# A helical minibinder for a PadR-family domain

The binder covers a patch of the target made of short helical stretches and the loop between them, where aromatic and aliphatic side chains lie among charged ones. The target is a transcription regulator PadR N-terminal domain-containing protein from Gemmatimonadota, and the binder is a 64-residue design that meets it with two helices. All structures and binding effects described here are inferred by computation, not observed in experiments.

Target sequence: MRQTAMKSHWFHILLSLADSDLHGTAIMEEVLDRTDRQLRLWPGKLYGALREMTDAGLIGEVAAPDGAPTEGGKRRFYSITREGRMELAEEVERLATIVRIAEAKGAGPRTA

Starting binder sequence: SEERRERVRKLYQKAEELFESVIEEGIAAGMSYKEAIEAAMKLFDEKIEPIFDEMLDEIFEEEQ

Predicted complex (target, then binder):
Amino acid sequence: MRQTAMKSHWFHILLSLADSDLHGTAIMEEVLDRTDRQLRLWPGKLYGALREMTDAGLIGEVAAPDGAPTEGGKRRFYSITREGRMELAEEVERLATIVRIAEAKGAGPRTA
Amino acid sequence: SEERRERVRKLYQKAEELFESVIEEGIAAGMSYKEAIEAAMKLFDEKIEPIFDEMLDEIFEEEQ
Repeated sequence: MRQTAMKSHWFHILLSLADSDLHGTAIMEEVLDRTDRQLRLWPGKLYGALREMTDAGLIGEVAAPDGAPTEGGKRRFYSITREGRMELAEEVERLATIVRIAEAKGAGPRTA
Repeated sequence: SEERRERVRKLYQKAEELFESVIEEGIAAGMSYKEAIEAAMKLFDEKIEPIFDEMLDEIFEEEQ
């Protein structure tokens, strides 16, 4: 179990990459939609995070998939690594534990 | 809507183009690639992102 929370924007980036290799714009759009516009990753924050996460071994840069649209001609795609999947899974477990505690205390979501 | 989604996508594309342009300007001014990226990141965080946030808000407000 993780002892410290993952940075919120790192979590959302890894979650977007969990089932697809994505280019930067796709990551930004998915995180916007997933968080109901609360987390807005513009290029400064996005590419800064992508560099740090690459250096940490959580993601890697990969070639564009065959047939993928390449507007502007040069799109970098990102793929989650095995270490990234392990870190994501650990963060999900930490969050799930907190949800279980909240529900046991009557603080979780309720159907009225 | 599909129209809102397309407007949002184009806004992100514009932000990416501007980010790349700032990096290119830094390199032309003699910065290393690493220095140019860091300067672009700082400019975005301090000056540019609030402008794009406002434009994004306007897209969603126009659907009301």

Each mutant is built on, and compared with, the best design so far, called the template. Changes are always in the binder, and target residues are identified as such.

## The hydrophobic patch and its edges

What happens with phenylalanine in place of Tyr12 and isoleucine in place of Leu56? Predicted affinity is about the same, and the template stays. On the first helix, Phe12 rests against target Met28, Glu29, Leu32 and Trp42, as tyrosine does. On the second, Ile56 keeps leucine's contacts with target Leu32, Arg40 and Trp42. The tyrosine hydroxyl therefore seems dispensable.

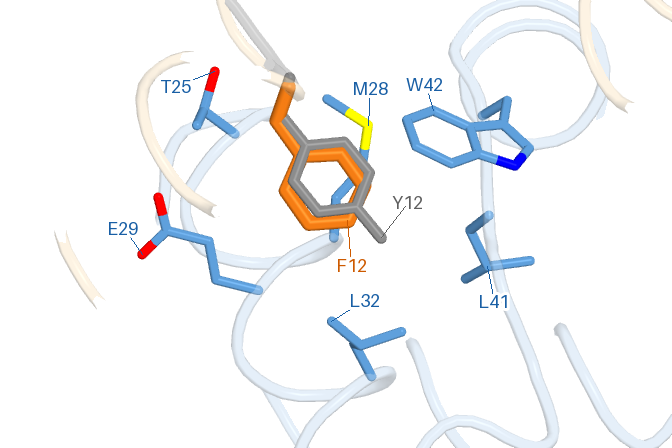
Phenylalanine in place of Tyr12 near target Met28, Glu29, Leu32 and Trp42, with the old side chain gray, the new one orange and target residues blue. Throughout, dashed lines are the polar contacts of just the one model drawn; the description keeps to bonds found in a majority of the models.

How does the binder fare with leucine in place of Tyr12 and methionine in place of Asp53? It is predicted to bind more weakly. Leu12 no longer reaches target Leu32. On the second helix, Met53 lies against target Trp42 but gives up aspartate's hydrogen bond to it and the salt bridge to target Arg40. Either the missing ring or the missing polar bonds could be responsible.

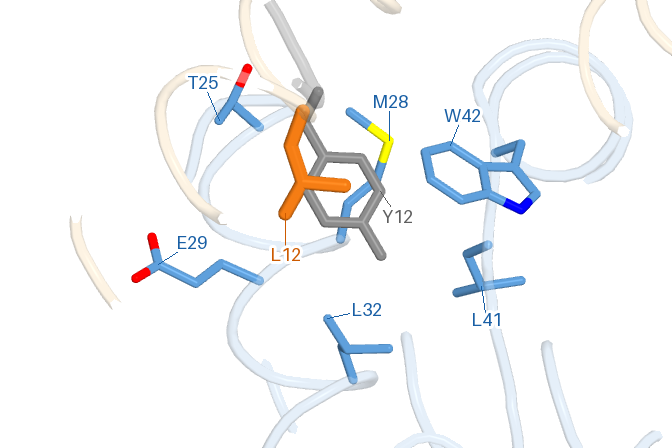
Leucine in place of Tyr12, with target Met28, Glu29, Leu32 and Trp42.

What about isoleucine in place of Met41 and serine in place of Asp53? Predicted binding is essentially unchanged, so the template stays. Met41, on the second helix, covers target Gly44 and Gly48, whereas isoleucine reaches only Gly44. Ser53 loses the salt bridge but hydrogen-bonds to target Trp42 and, through backbone, to target Arg40. This suggests that hydrogen bonding can suffice here without a charge.

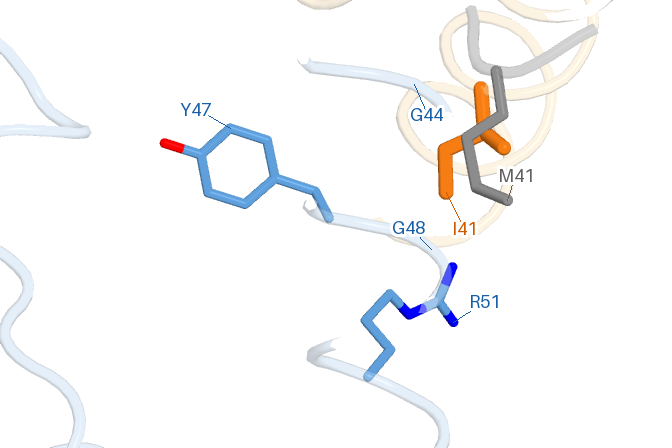
Isoleucine in place of Met41, with target Gly44, Tyr47, Gly48 and Arg51.

## Around target Tyr47

What follows from aspartate in place of Glu16 and methionine in place of Glu20, both on the first helix? Predicted affinity increases, and this mutant becomes the template. The shorter Asp16 gives up glutamate's contacts with target Thr25 and Met28 but still touches and hydrogen-bonds to target Tyr47. Met20 settles against that same ring, where Glu20 has no lasting contact. Covering the ring with a flexible, nonpolar side chain plausibly helps, although neither change is tested alone.

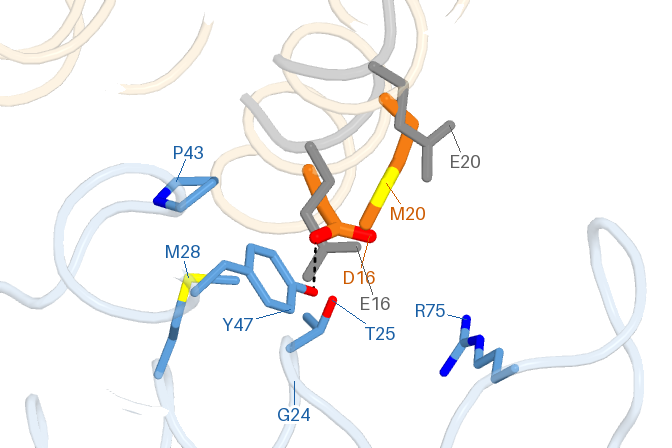
Aspartate in place of Glu16 and methionine in place of Glu20, with target Thr25, Met28 and Tyr47.

## Along the binder's second helix

What is the effect of leucine in place of Asp53 and lysine in place of Leu56? The pair is predicted to destabilize the complex greatly. The binder adopts a different pose, with both new residues by target Arg76, where Lys56 faces a like charge. The original contacts of these positions with target Leu32, Arg40 and Trp42 are gone. Removing an acid and adding a base next to Arg40 may make the original site unfavorable.

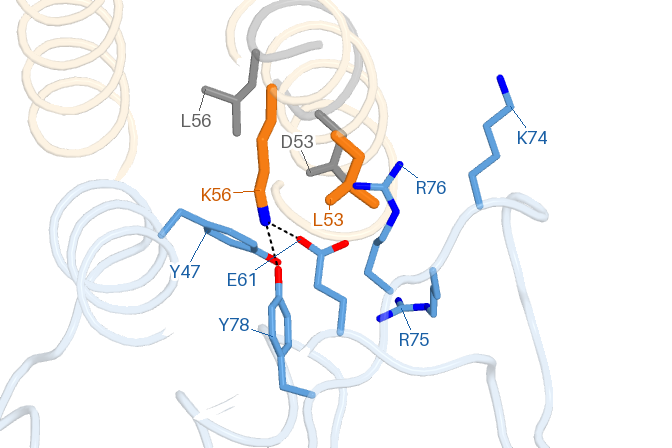
Leucine in place of Asp53 and lysine in place of Leu56, with the old binder laid onto the new pose near target Lys74, Arg75 and Arg76.

How do tyrosine in place of Glu38 and valine in place of Phe52 affect binding? The result is a large predicted loss. The pose shifts, and Val52 meets target Tyr47, whereas phenylalanine lies against target Trp42. Tyr38 hydrogen-bonds to target Asp33, while Glu38 has no stable partner in this template. Valine may be too small to hold the binder in register on Trp42.

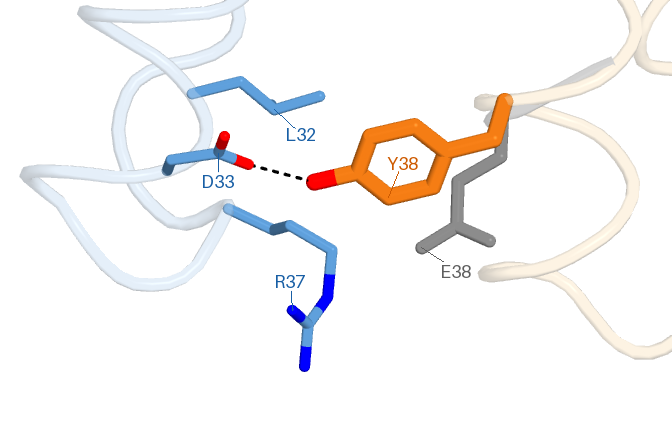
Tyrosine in place of Glu38, with the old binder laid onto the new pose near target Leu32, Asp33 and Arg37.

What comes of serine in place of Met41 and isoleucine in place of Glu49? These changes are predicted to diminish binding. Ser41 only grazes target Gly44 and leaves target Gly48 uncovered. Glycines expose the helix backbone, which probably needs a larger side chain to cover it. Ile49 still touches target Trp42 but cannot form glutamate's salt bridge to target Lys45.

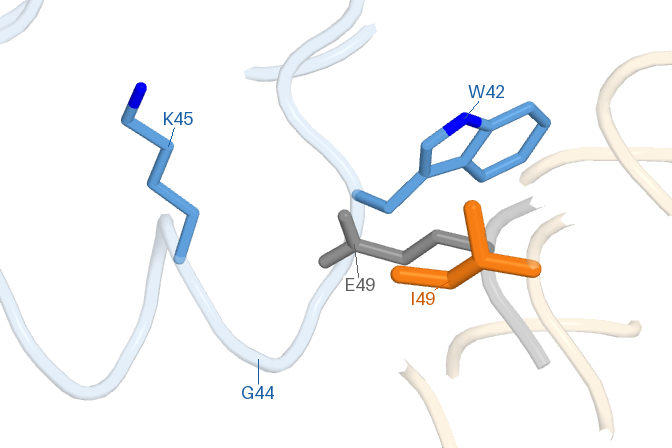
Isoleucine in place of Glu49, with target Trp42, Gly44 and Lys45.

## Around target Trp42 and Pro43

What happens with isoleucine in place of Ala15 and tyrosine in place of Phe60? Predicted affinity decreases sharply. Both keep their partners: target Trp42 and Pro43 for position 15 on the first helix, and target Arg37 for position 60 near the end of the second. However, binder Leu11 loses target Trp42 and binder Phe44 loses target Pro43. The branched isoleucine may be pushing its neighbors off the surface.

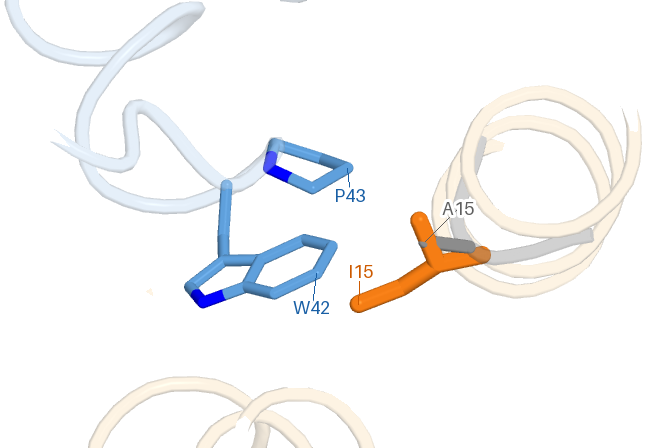
Isoleucine in place of Ala15, with target Trp42 and Pro43.

And with tryptophan in place of Phe52 and leucine in place of Phe60? The mutant is predicted to bind more weakly. Trp52 touches target Pro43 as well as Trp42, and Leu60 stays on target Arg37. Yet binder Phe44 loses Pro43, the salt bridges to target Lys45 disappear, and binder Arg4 comes near the like-charged Arg37. The larger ring may displace existing packing.

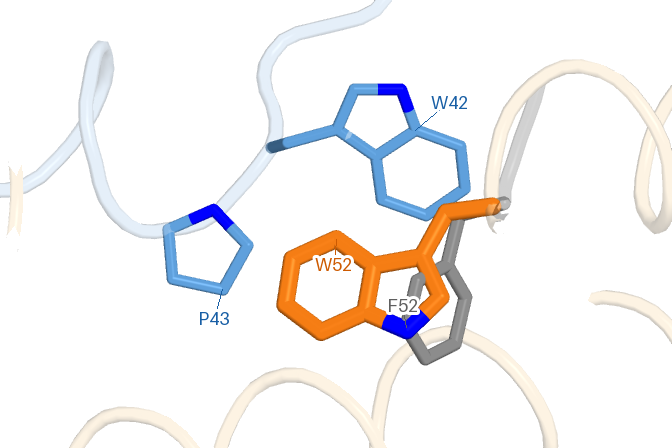
Tryptophan in place of Phe52, with target Trp42 and Pro43.

What do methionine in place of Ala15 and alanine in place of Leu56 do? They bring a large predicted loss. No reliable pose emerges, so the new contacts cannot be read. In the template both positions touch target Trp42, and crowding it at one while leaving a gap at the other is a possible cause.

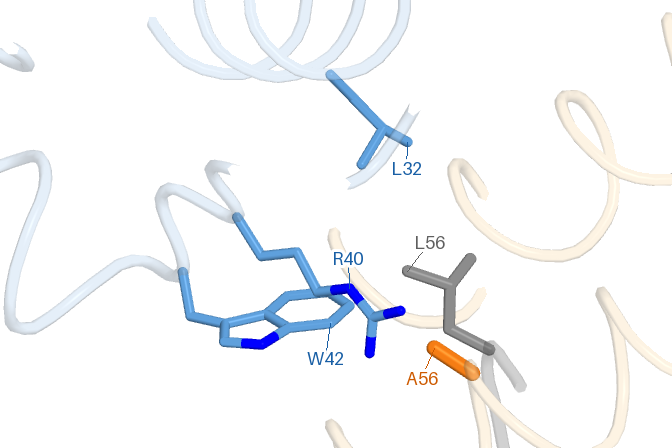
Alanine in place of Leu56, with target Leu32, Arg40 and Trp42.

How does the binder respond to aspartate in place of Leu11 and methionine in place of Ala15? It is predicted to bind far more weakly. Asp11 loses leucine's contact with target Trp42, as might be expected of a short, charged side chain beside a ring. Met15 keeps target Trp42 and Pro43, but binder Tyr12 slides from target Glu29 and Leu32 toward Thr25 and Pro43. The packing of the first helix appears disturbed.

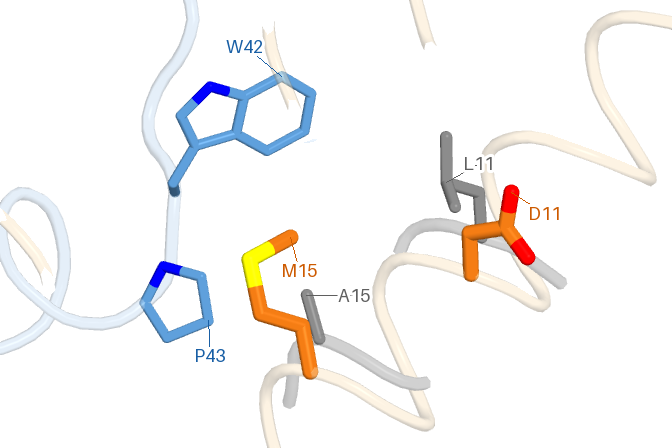
Aspartate in place of Leu11 and methionine in place of Ala15, with target Trp42 and Pro43.

What results from aspartate in place of Glu49 and methionine in place of Asp53? Together they are predicted to diminish binding greatly. Asp49 keeps target Trp42 but makes no salt bridge to target Lys45 here. Met53 only brushes target Arg40 and Trp42, both of which aspartate binds through polar bonds. Methionine now features in two predicted losses at this position, which suggests that this loop prefers a polar partner.

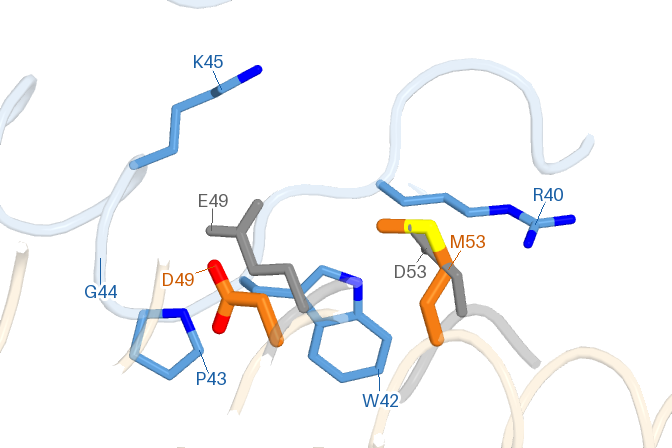
Aspartate in place of Glu49 and methionine in place of Asp53, with target Arg40, Trp42 and Lys45.

What about glycine in place of Ala15 and isoleucine in place of Leu56? Predicted affinity falls steeply. Gly15 loses target Trp42 and scarcely meets target Pro43, while Ile56 keeps Trp42 but loses target Leu32 and Arg40. Isoleucine is tolerated in the earlier mutant with Phe12, so suspicion falls on glycine, which removes a methyl group and tends to loosen helices. The templates differ, so this remains an inference.

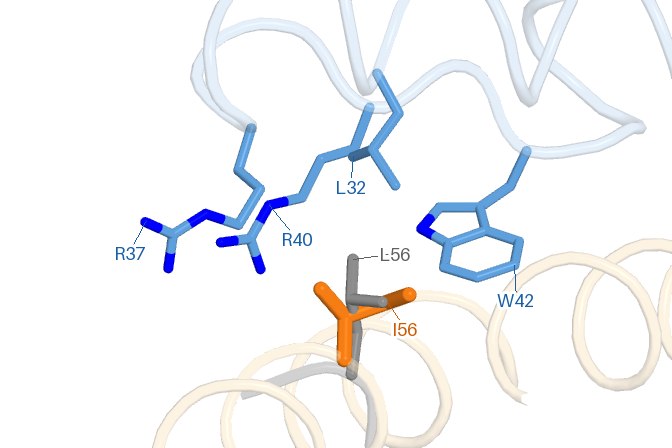
Isoleucine in place of Leu56, with target Leu32, Arg37, Arg40 and Trp42.

How does the complex fare with threonine in place of Tyr12 and leucine in place of Ala15? It is predicted to be strongly destabilized. Thr12 hydrogen-bonds to target Glu29 but abandons target Met28, Leu32 and Trp42. Leu15 keeps alanine's partners, while binder Leu11 and Phe52 lose target Trp42 and binder Phe44 loses target Pro43. The new hydrogen bond seems a poor trade for so much packing.

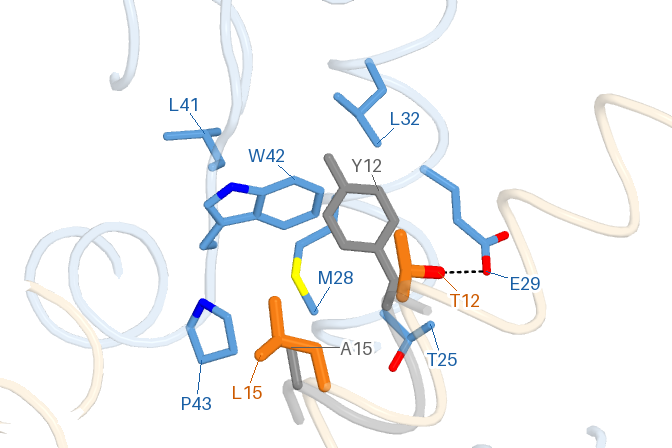
Threonine in place of Tyr12 and leucine in place of Ala15, with target Met28, Glu29, Leu32, Trp42 and Pro43.

What follows from glycine in place of Ala15 and phenylalanine in place of Asp16? The outcome is a large predicted loss. Gly15 again leaves target Trp42 and hardly reaches target Pro43. Phe16 lies against target Tyr47 but cannot make aspartate's hydrogen bond to it. Either change could contribute.

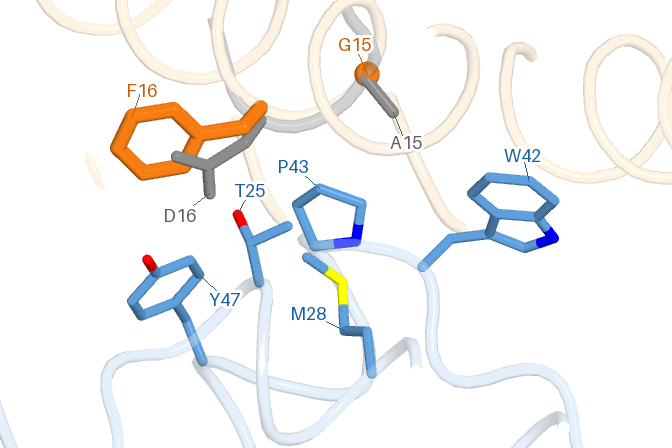
Glycine in place of Ala15 and phenylalanine in place of Asp16, with target Trp42, Pro43 and Tyr47.

## The helix bearing target Lys45 and Arg51

What is the effect of isoleucine in place of Leu11 and tyrosine in place of Glu49? The mutant is predicted to bind much more weakly. Ile11 keeps target Trp42. Tyr49 touches target Trp42 and Pro43 and hydrogen-bonds to the backbone of target Gly44, but the salt bridges to target Lys45 vanish. Binder Met41 also loses target Gly48, and binder Phe44 loses Pro43, so the bulky ring may be unseating the second helix.

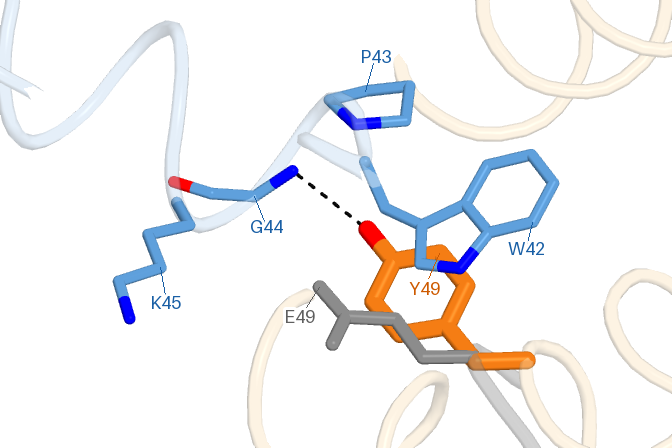
Tyrosine in place of Glu49, with target Trp42, Pro43, Gly44 and Lys45.

What happens with aspartate in place of Lys34 and aspartate in place of Glu49? The pair is predicted to boost binding and is carried forward. Near the start of the second helix, Lys34 only skims target Arg51, whereas Asp34 forms a salt bridge with it, and binder Ile37 now rests against that arginine too. Asp49 keeps both target Trp42 and the salt bridge to target Lys45. The charge reversal is the likelier source of the gain, although it is not tested alone.

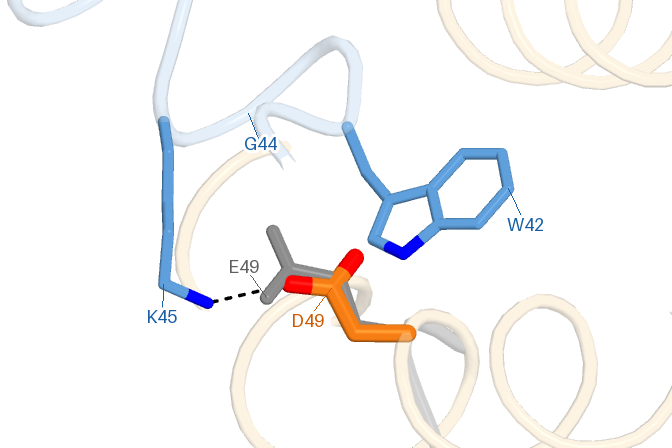
Aspartate in place of Glu49, with target Trp42, Gly44 and Lys45.

## What this target wants from a binder

That last mutant is the best design overall, with a confidently modelled interface and tighter predicted binding than the start. It carries Asp16, Met20, Asp34 and Asp49.

Final binder sequence: SEERRERVRKLYQKADELFMSVIEEGIAAGMSYDEAIEAAMKLFDEKIDPIFDEMLDEIFEEEQ

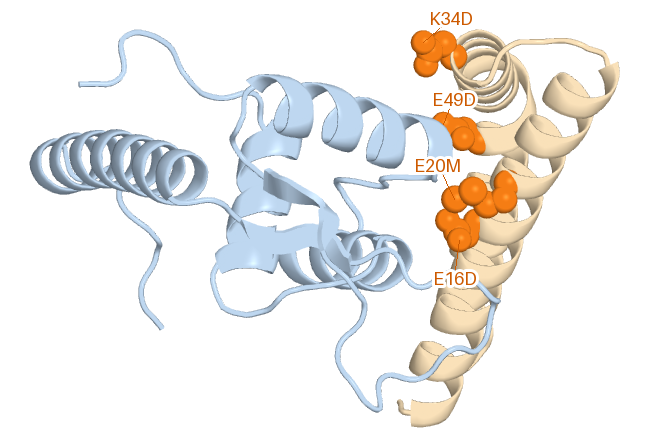
The whole final complex, with the target pale blue, the binder pale orange and the side chains that differ from the start as orange spheres.

Because changes come in pairs, preferences at single positions are inferences. The predictions favor a close nonpolar fit around target Trp42 and Pro43, supplied by binder Leu11, Ala15, Phe19, Phe44, Phe52 and Leu56, with an aromatic ring at position 12. Alanine looks especially well suited to position 15, since every replacement, larger or smaller, accompanies a large predicted loss. Position 41 appears to need a sizeable nonpolar side chain over target Gly44, and Asp16 with Met20 suits target Tyr47.

Around this core, the predictions favor acids facing the target's basic residues: binder Asp34 and Glu38 at target Arg51, Asp45 and Asp49 at target Lys45, and Asp53 and Asp57 at target Arg40. Serine is also tolerated at position 53. They disfavor nonpolar or bulky replacements at positions 49 and 53, resizing Phe52, shrinking the side chain at position 12, and placing a charge at position 11 or 56.